Designing a minibinder against N-acetylmuramoyl-L-alanine amidase

The target is N-acetylmuramoyl-L-alanine amidase, or possibly one domain of it: MNKPTYIIIHCSATREDKDFTEKQIDDSHVTRGFGKWGYHYYIRKDGRVIPMRAENEVGAHDNFIVPGTNTSYNRCSIGICYEGGLDKNGKAKDTRTDAQKKAMRELVQDICHRHDIIDILGHRDTSPDKNGNGIVEKCEWMKECPCFDVKSEFTSFLPPVIVRP

The starting binder is: SREERMREFRERIEYLQDQFQEAQRRLRSGSISSEEFRREYDRIKYQIQQVIREYLPELSEDIFQLLLNQLM

The predicted pose of the binder on its target:
């Protein structure tokens, strides 16, 4: 059973000038091999949010280990994948449409309302933190997915630490 | 059979994912350096690519890349 405390943002790593539909995903050989895609949500370029896995179902989208534990992010996160992530030449780019940005913000906000989310990360932000400073620098990235700065964009969605007397 | 072949595929992928988990634990414990971990990550990623191509040779490039990204 998945107990979400993280949101992990991904991209499909497909070119912005092409469509990569949920039907193509469903018709793929991969779906037969694993039953389902590993993400919980897929956001099309027009902003439609397609559910792929139930939120209480363990994901299959991020095999990095949560710092300070022996647990992968798959067992404690919601994975959100947006269609895109590459420019027309195949280079990493924040290709999110305005509709995707709006849908993503609304979805993340809704998930934070329903779960005790402690951090919102991009896939690249789950790379090992070499110097232990709590920040994964670009030189430490094992991948560029999701091709935009998730932590910077979503930091305001996280509750502040409040010290009570 | 097709079902048996897909079971073999999943088992080979899971074995490599277990190696990835072990490499991460060794990095955390200091048993390997960040440079050694990077080399292990690249090796495991390459081996996963080879397993996908062996068992699912007709995947489009887009599906291949999405699956590869998902498995790591």
């Amino acid at each position: 059973m998945n107990k979400p405390t993280y949101i992990i943002i991904h991209c499909s790593a497909t070119r912005e000038d092409k469509d990569f539909t949920e039907k193509q995903i469903d018709d793929s050989h991969v779906t037969r091999g694993f039953g389902k895609w590993g993400y919980h949500y897929y956001i099309r370029k027009d902003g439609r949010v397609i559910p792929m896995r139930a939120e209480n179902e363990v994901g299959a989208h991020d095999n990095f280990i949560v710092p300070g534990t022996n647990t992968s992010y798959n067992r404690c996160s919601i994975g959100i994948c947006y269609e895109g992530g590459l420019d027309k030449n195949g280079k990493a780019k924040d290709t999110r449409t305005d509709a995707q940005k709006k849908a993503m913000r609304e979805l993340v906000q809704d998930i934070c309302h329903r779960h005790d989310i402690i951090d919102i990360l991009g896939h690249r932000d789950t790379s090992p933190d070499k110097n232990g400073n709590g920040i994964v620098e670009k030189c430490e990235w094992m991948k560029e997915c999701p091709c935009f700065d998730v932590k910077s964009e979503f930091t305001s969605f996280l509750p502040p630490v409040i010290v009570r007397p | 059979s097709r079902e048996e072949r897909m079971r073999e595929f999943r088992e080979r992928i899971e074995y490599l994912q277990d190696q990835f988990q072990e490499a991460q634990r060794r990095l955390r414990s200091g048993s390997i350096s960040s440079e050694e971990f990077r080399r292990e990550y690249d090796r495991i990623k390459y081996q996963i690519q080879q397993v996908i191509r062996e068992y699912l040779p007709e995947l489009s490039e887009d599906i291949f890349q999405l699956l590869l990204n998902q498995l790591m």

All structures and binding effects described here come from computation rather than measurement.

What happens if we make the binder swaps R38Y and L71K? R38 hydrogen-bonds to the target backbone at C139 and W141, while L71 rests against target F34. Predicted affinity decreases sharply, and the starting design remains our reference, the best so far. The variant cannot be placed reliably, so lost hydrogen bonds and a charge beside an aromatic ring are only possible causes.

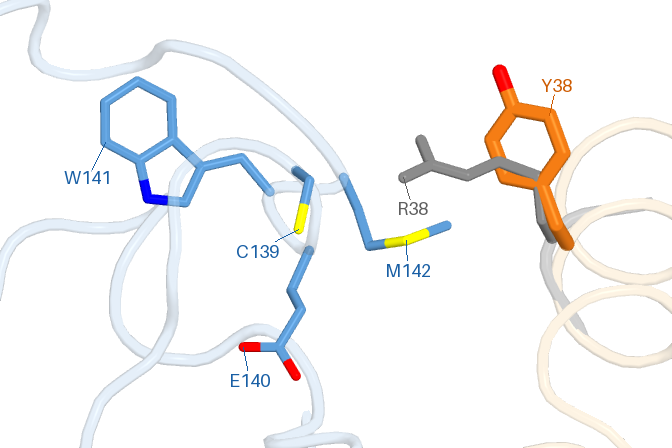
R38Y, overlaid on the earlier pose near target C139, W141 and M142, with the old side chain gray, the new one orange and target residues blue. In every panel, a dashed line is a polar contact in that particular model; the discussion ignores those that don't recur across predictions.

How about R10Q with R28M? R10 bonds to the backbone of target G33 and lies against F34; R28 only grazes the target loop from I65 to T69. The pair is predicted to be tolerated, and the reference stays. Q10 and M28 merely brush target F34 and P128, respectively, suggesting that neither arginine is essential.

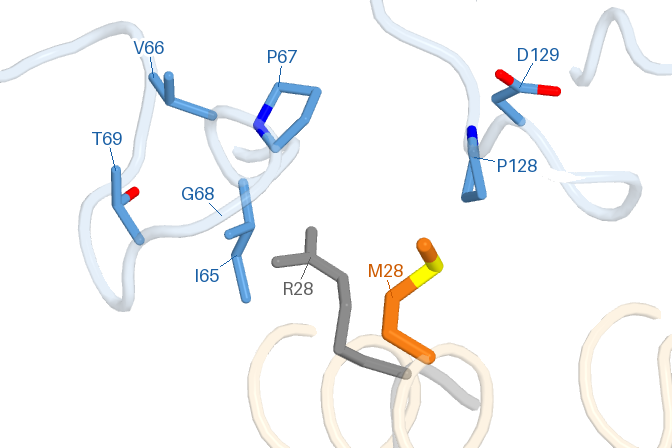
R28M beside target I65 to T69 and P128.

What do F9Y, D62G and N69D do together? F9 touches target F34, D62 meets target T14 and F20, and N69 hydrogen-bonds to target K143. The ranking hardly moves, and none is kept. Y9 holds its contact, and D69 gains a salt bridge to target K143 and a hydrogen bond to H123. Glycine gives up most of the packing at 62, which may cancel that gain.

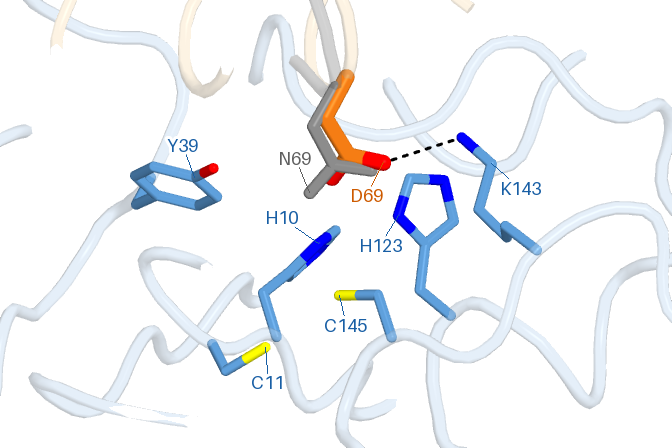
N69D with target H10, Y39, H123 and K143.

Suppose we try R10M and R25E, replacing the arginine bonded to target G33 and one that skims target I65 and N70? Predicted affinity is about unchanged. M10 still lies against target F34, while E25 finds no lasting partner, so the bond to G33 looks dispensable.

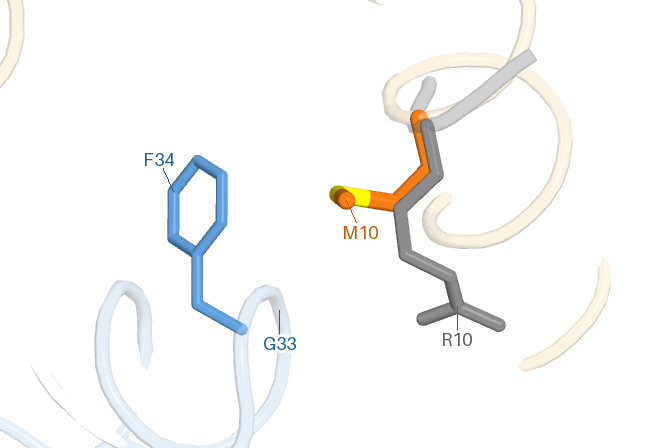
R10M next to target G33 and F34.

Where do R10Q, Y41L and L71S take us? R10 and L71 both touch target F34, and Y41, on the binder's second helix, sits against target F64 and M142. This step ranks lower. The new side chains make little contact, and binder R38 loses its hydrogen bonds. Since R10Q was tolerated earlier, lost bulk at 41 or 71 is the likelier cause.

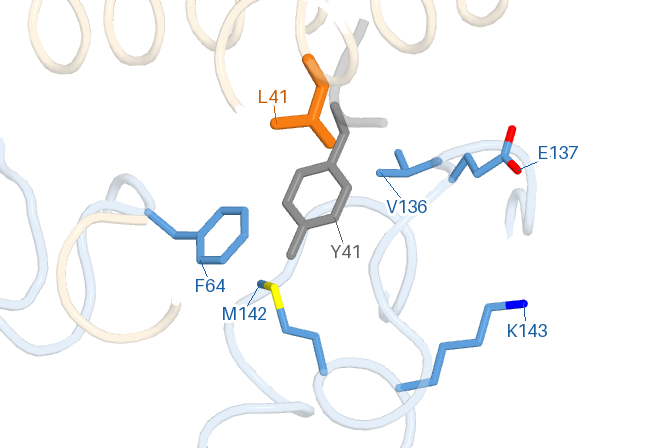
Y41L near target F64 and M142.

What if one ring goes and another arrives, with F20I and R25Y? Binder F20 leans on target N63 and F64, while R25 hardly reaches the target. The variant ranks level with the reference. I20 only brushes target N63, but Y25 settles against target I65 and N70, so loss and gain may balance.

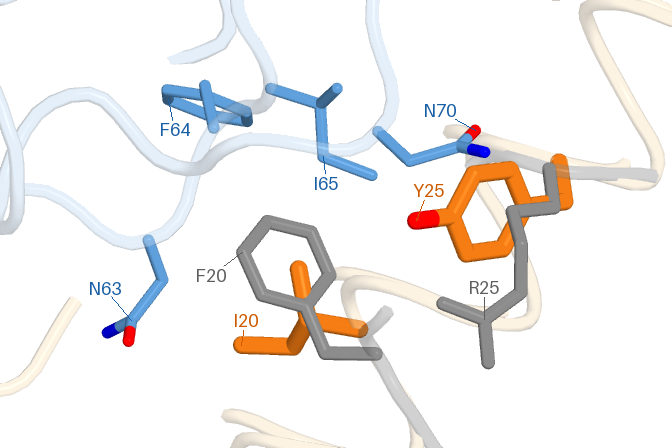
R25Y and F20I with target N63, F64, I65 and N70.

How does R2S fare with R10Y? R2 has no stable partner, and R10 contacts target G33 and F34. These swaps are predicted to be tolerated, but are not kept. S2 stays free, while Y10 lies against target F34 and bonds to its backbone, apparently an even trade.

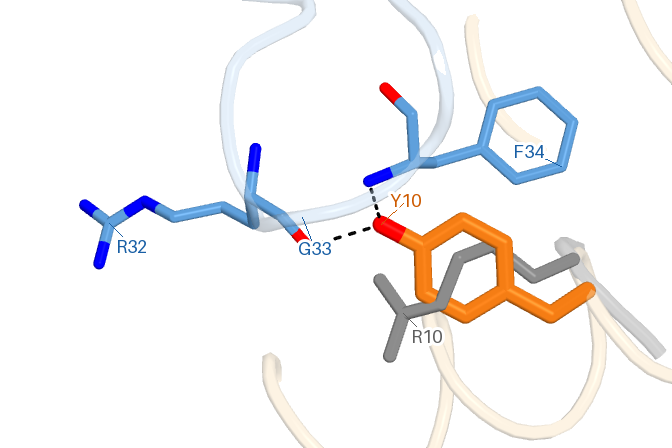
R10Y beside target R32, G33 and F34.

What would you expect from D62R and Q70H, in the third helix? D62 touches target T14 and F20; Q70 fits against target W37 and Y39 and bonds to the backbone of G38. The design ranks far lower, with no trustworthy pose to inspect. Histidine may fail to reproduce glutamine's bond, or arginine may suit its site poorly.

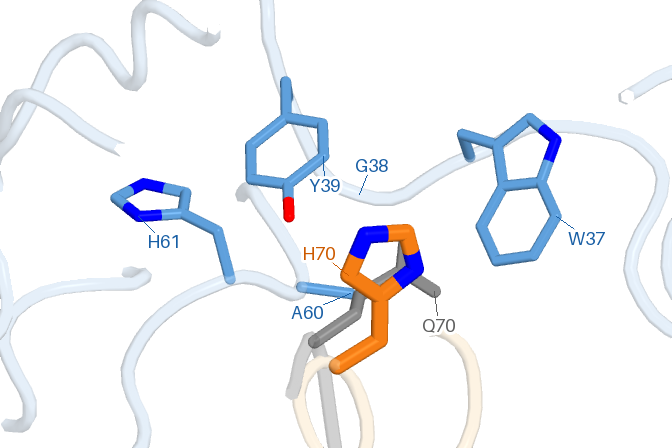
Q70H among target W37, G38 and Y39.

And Q24M with L56Y? Binder Q24 hydrogen-bonds to the target backbone at N63 and I65, and L56 touches target V30. Predicted affinity decreases. Y56 retains its contact, and M24 lies against target F64, I65 and P128 without the hydrogen bonds. Packing probably cannot replace an amide paired with exposed backbone.

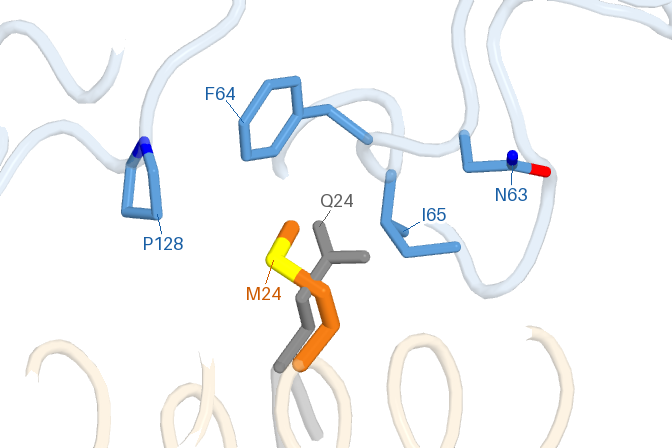
Q24M with target N63, F64, I65 and P128.

What follows from R10K and F20Y? R10 meets target G33 and F34, and binder F20 meets target N63 and F64. The step is predicted to be damaging. K10 makes only glancing contact, while Y20 keeps both partners. Position 10 has been forgiving, which casts suspicion on the added hydroxyl, though the contacts do not explain the decline.

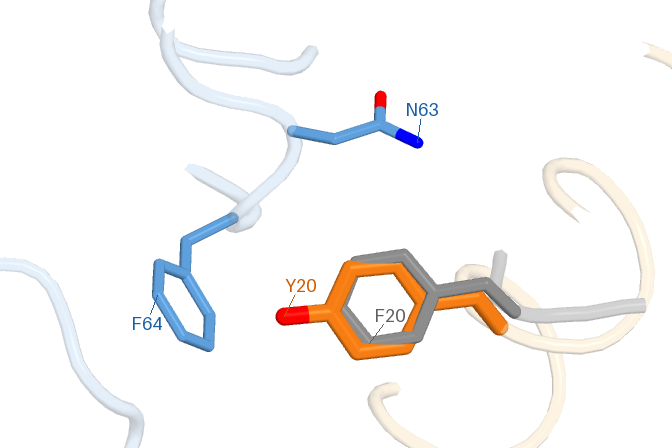
F20Y against target N63 and F64.

What about Q21I, N69D and L71F? Q21 bonds to the backbone of target N63, N69 bonds to target K143, and L71 touches target F34. This design ranks higher and becomes the reference. I21 lies against target N63 and I65, and F71 preserves leucine's contacts. D69 forms a salt bridge with target K143 and hydrogen bonds with H10, Y39 and H123. That polar cluster seems suited to a carboxylate, but N69D brought no net gain in other company, so the credit belongs to the trio.

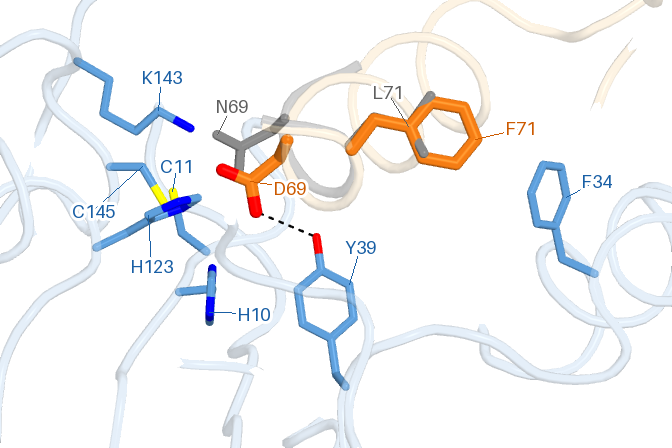
N69D and L71F with target H10, F34, Y39, H123 and K143.

From here, what do R2N and D62L do? R2 now sits near the like-charged target R32, and D62 still meets target T14 and F20. Predicted affinity increases, and both swaps are carried forward. N2 has no steady contact, while L62 touches target T14, F20 and also I25. Relief of repulsion, a better match to a hydrophobic patch, or both could be responsible.

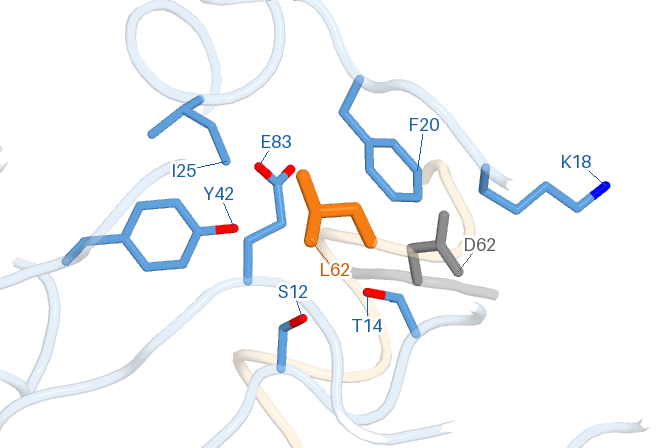
D62L near target T14, F20 and I25.

How will Y41F, L62P and L66M compare? Y41 touches target F64 and M142, L62 covers the patch just described, and L66 nestles among target S12, W37, Y39 and Y42. They are predicted to be severely damaging. F41 loses target M142, P62 loses target I25, and M66 trades target Y42 for F20 and I25. Proline may also strain the helix, but no swap is isolated.

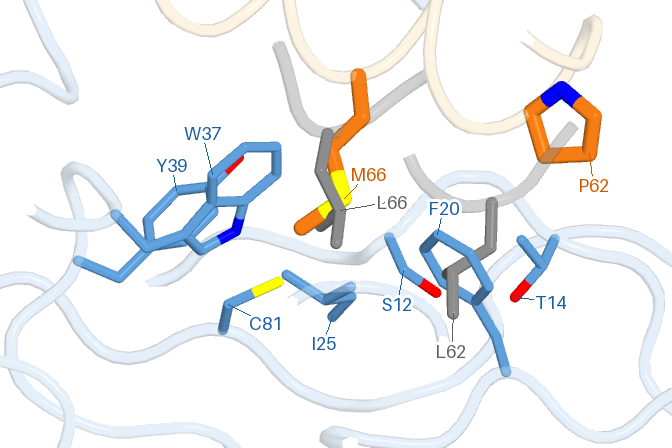
L66M and L62P with target S12, T14, F20, I25, W37 and Y39.

What if L62P comes with R28Y and L59M instead? In the reference, R28 bonds to the backbone of target T69, L59 touches target R32, and L62 reaches target I25. The variant ranks lower. Y28 moves to target P128 and M59 to target V30, while P62 again misses I25, making proline a plausible contributor.

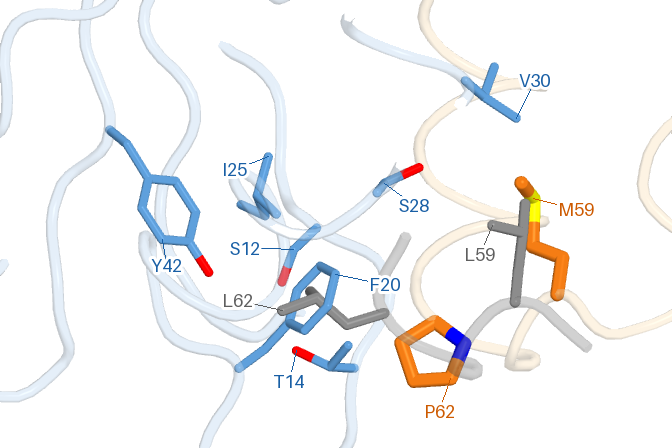
L62P and L59M near target T14, F20, I25 and V30.

What comes of pairing Y41F with L62D? Y41 spans target F64 and M142, and L62 spans target T14, F20 and I25. Predicted affinity decreases steeply. F41 no longer reaches M142, nor D62 I25. This fits a preference for leucine at 62, though tyrosine's hydroxyl may matter too.

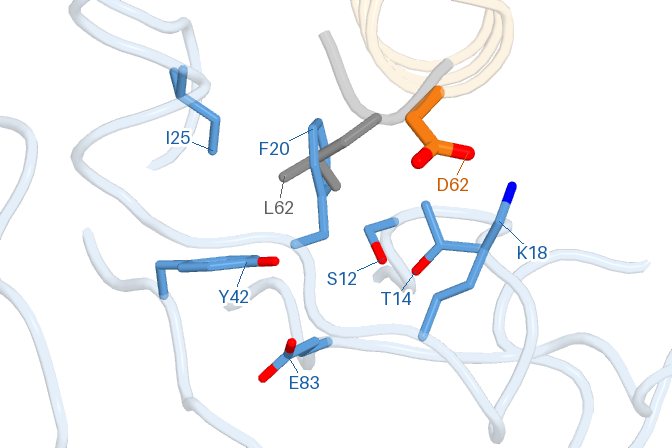
L62D beside target T14, F20 and I25.

Where does F20Y land alongside R28L? Binder F20 rests on target N63 and F64, and R28 bonds to target T69. The pair ranks far lower, and its pose is too uncertain to read. Both variants carrying Y20 decline, hinting that its hydroxyl is unwelcome, although losing the arginine's bond could contribute.

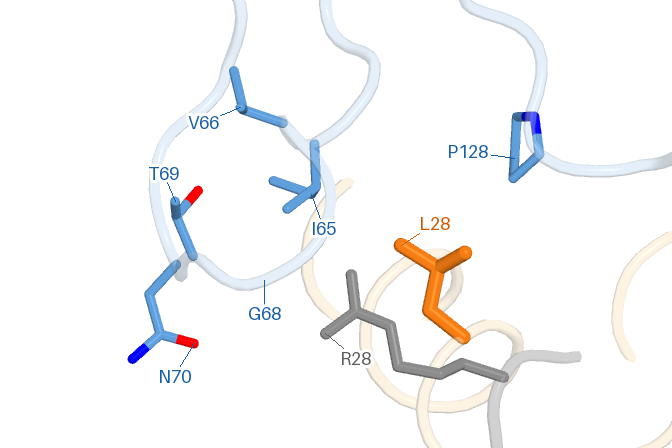
R28L near target I65, T69 and P128.

The best design overall carries R2N, Q21I, D62L, N69D and L71F, and ranks far higher than the start, with a confidently predicted interface: SNEERMREFRERIEYLQDQFIEAQRRLRSGSISSEEFRREYDRIKYQIQQVIREYLPELSELIFQLLLDQFM

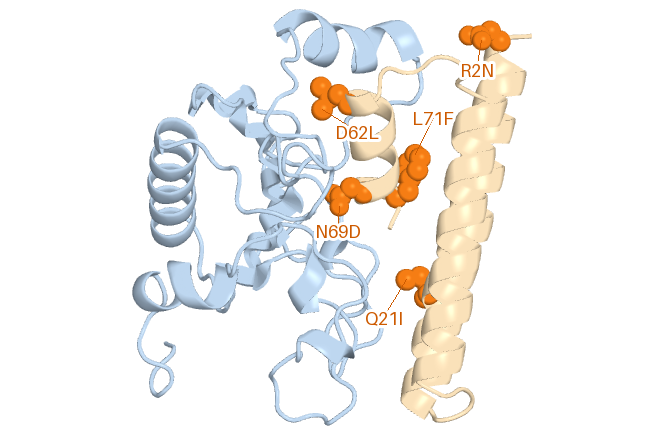
The final complex, with the target pale blue, the binder pale orange and side chains that differ from the start as orange spheres.

So what does this target want? On the binder's third helix, the predictions favor leucine at 62 against target F20 and I25, leucine at 66 and glutamine at 70 against target W37 and Y39, aspartate at 69 facing target K143 and the nearby histidines, and a large hydrophobic residue at 71.

On the other helices, they favor phenylalanine at 20, isoleucine at 21 and tyrosine at 41 around target N63 to I65, with glutamine at 24 and arginine at 38 bonding to the target backbone. Binder position 10 accepts varied side chains. Because the swaps always come in groups, the warnings are inferences: avoid proline or charge at 62, tyrosine at 20, polar residues at 71, trimming Y41, and giving up the hydrogen bonds made by positions 24, 38 and 70.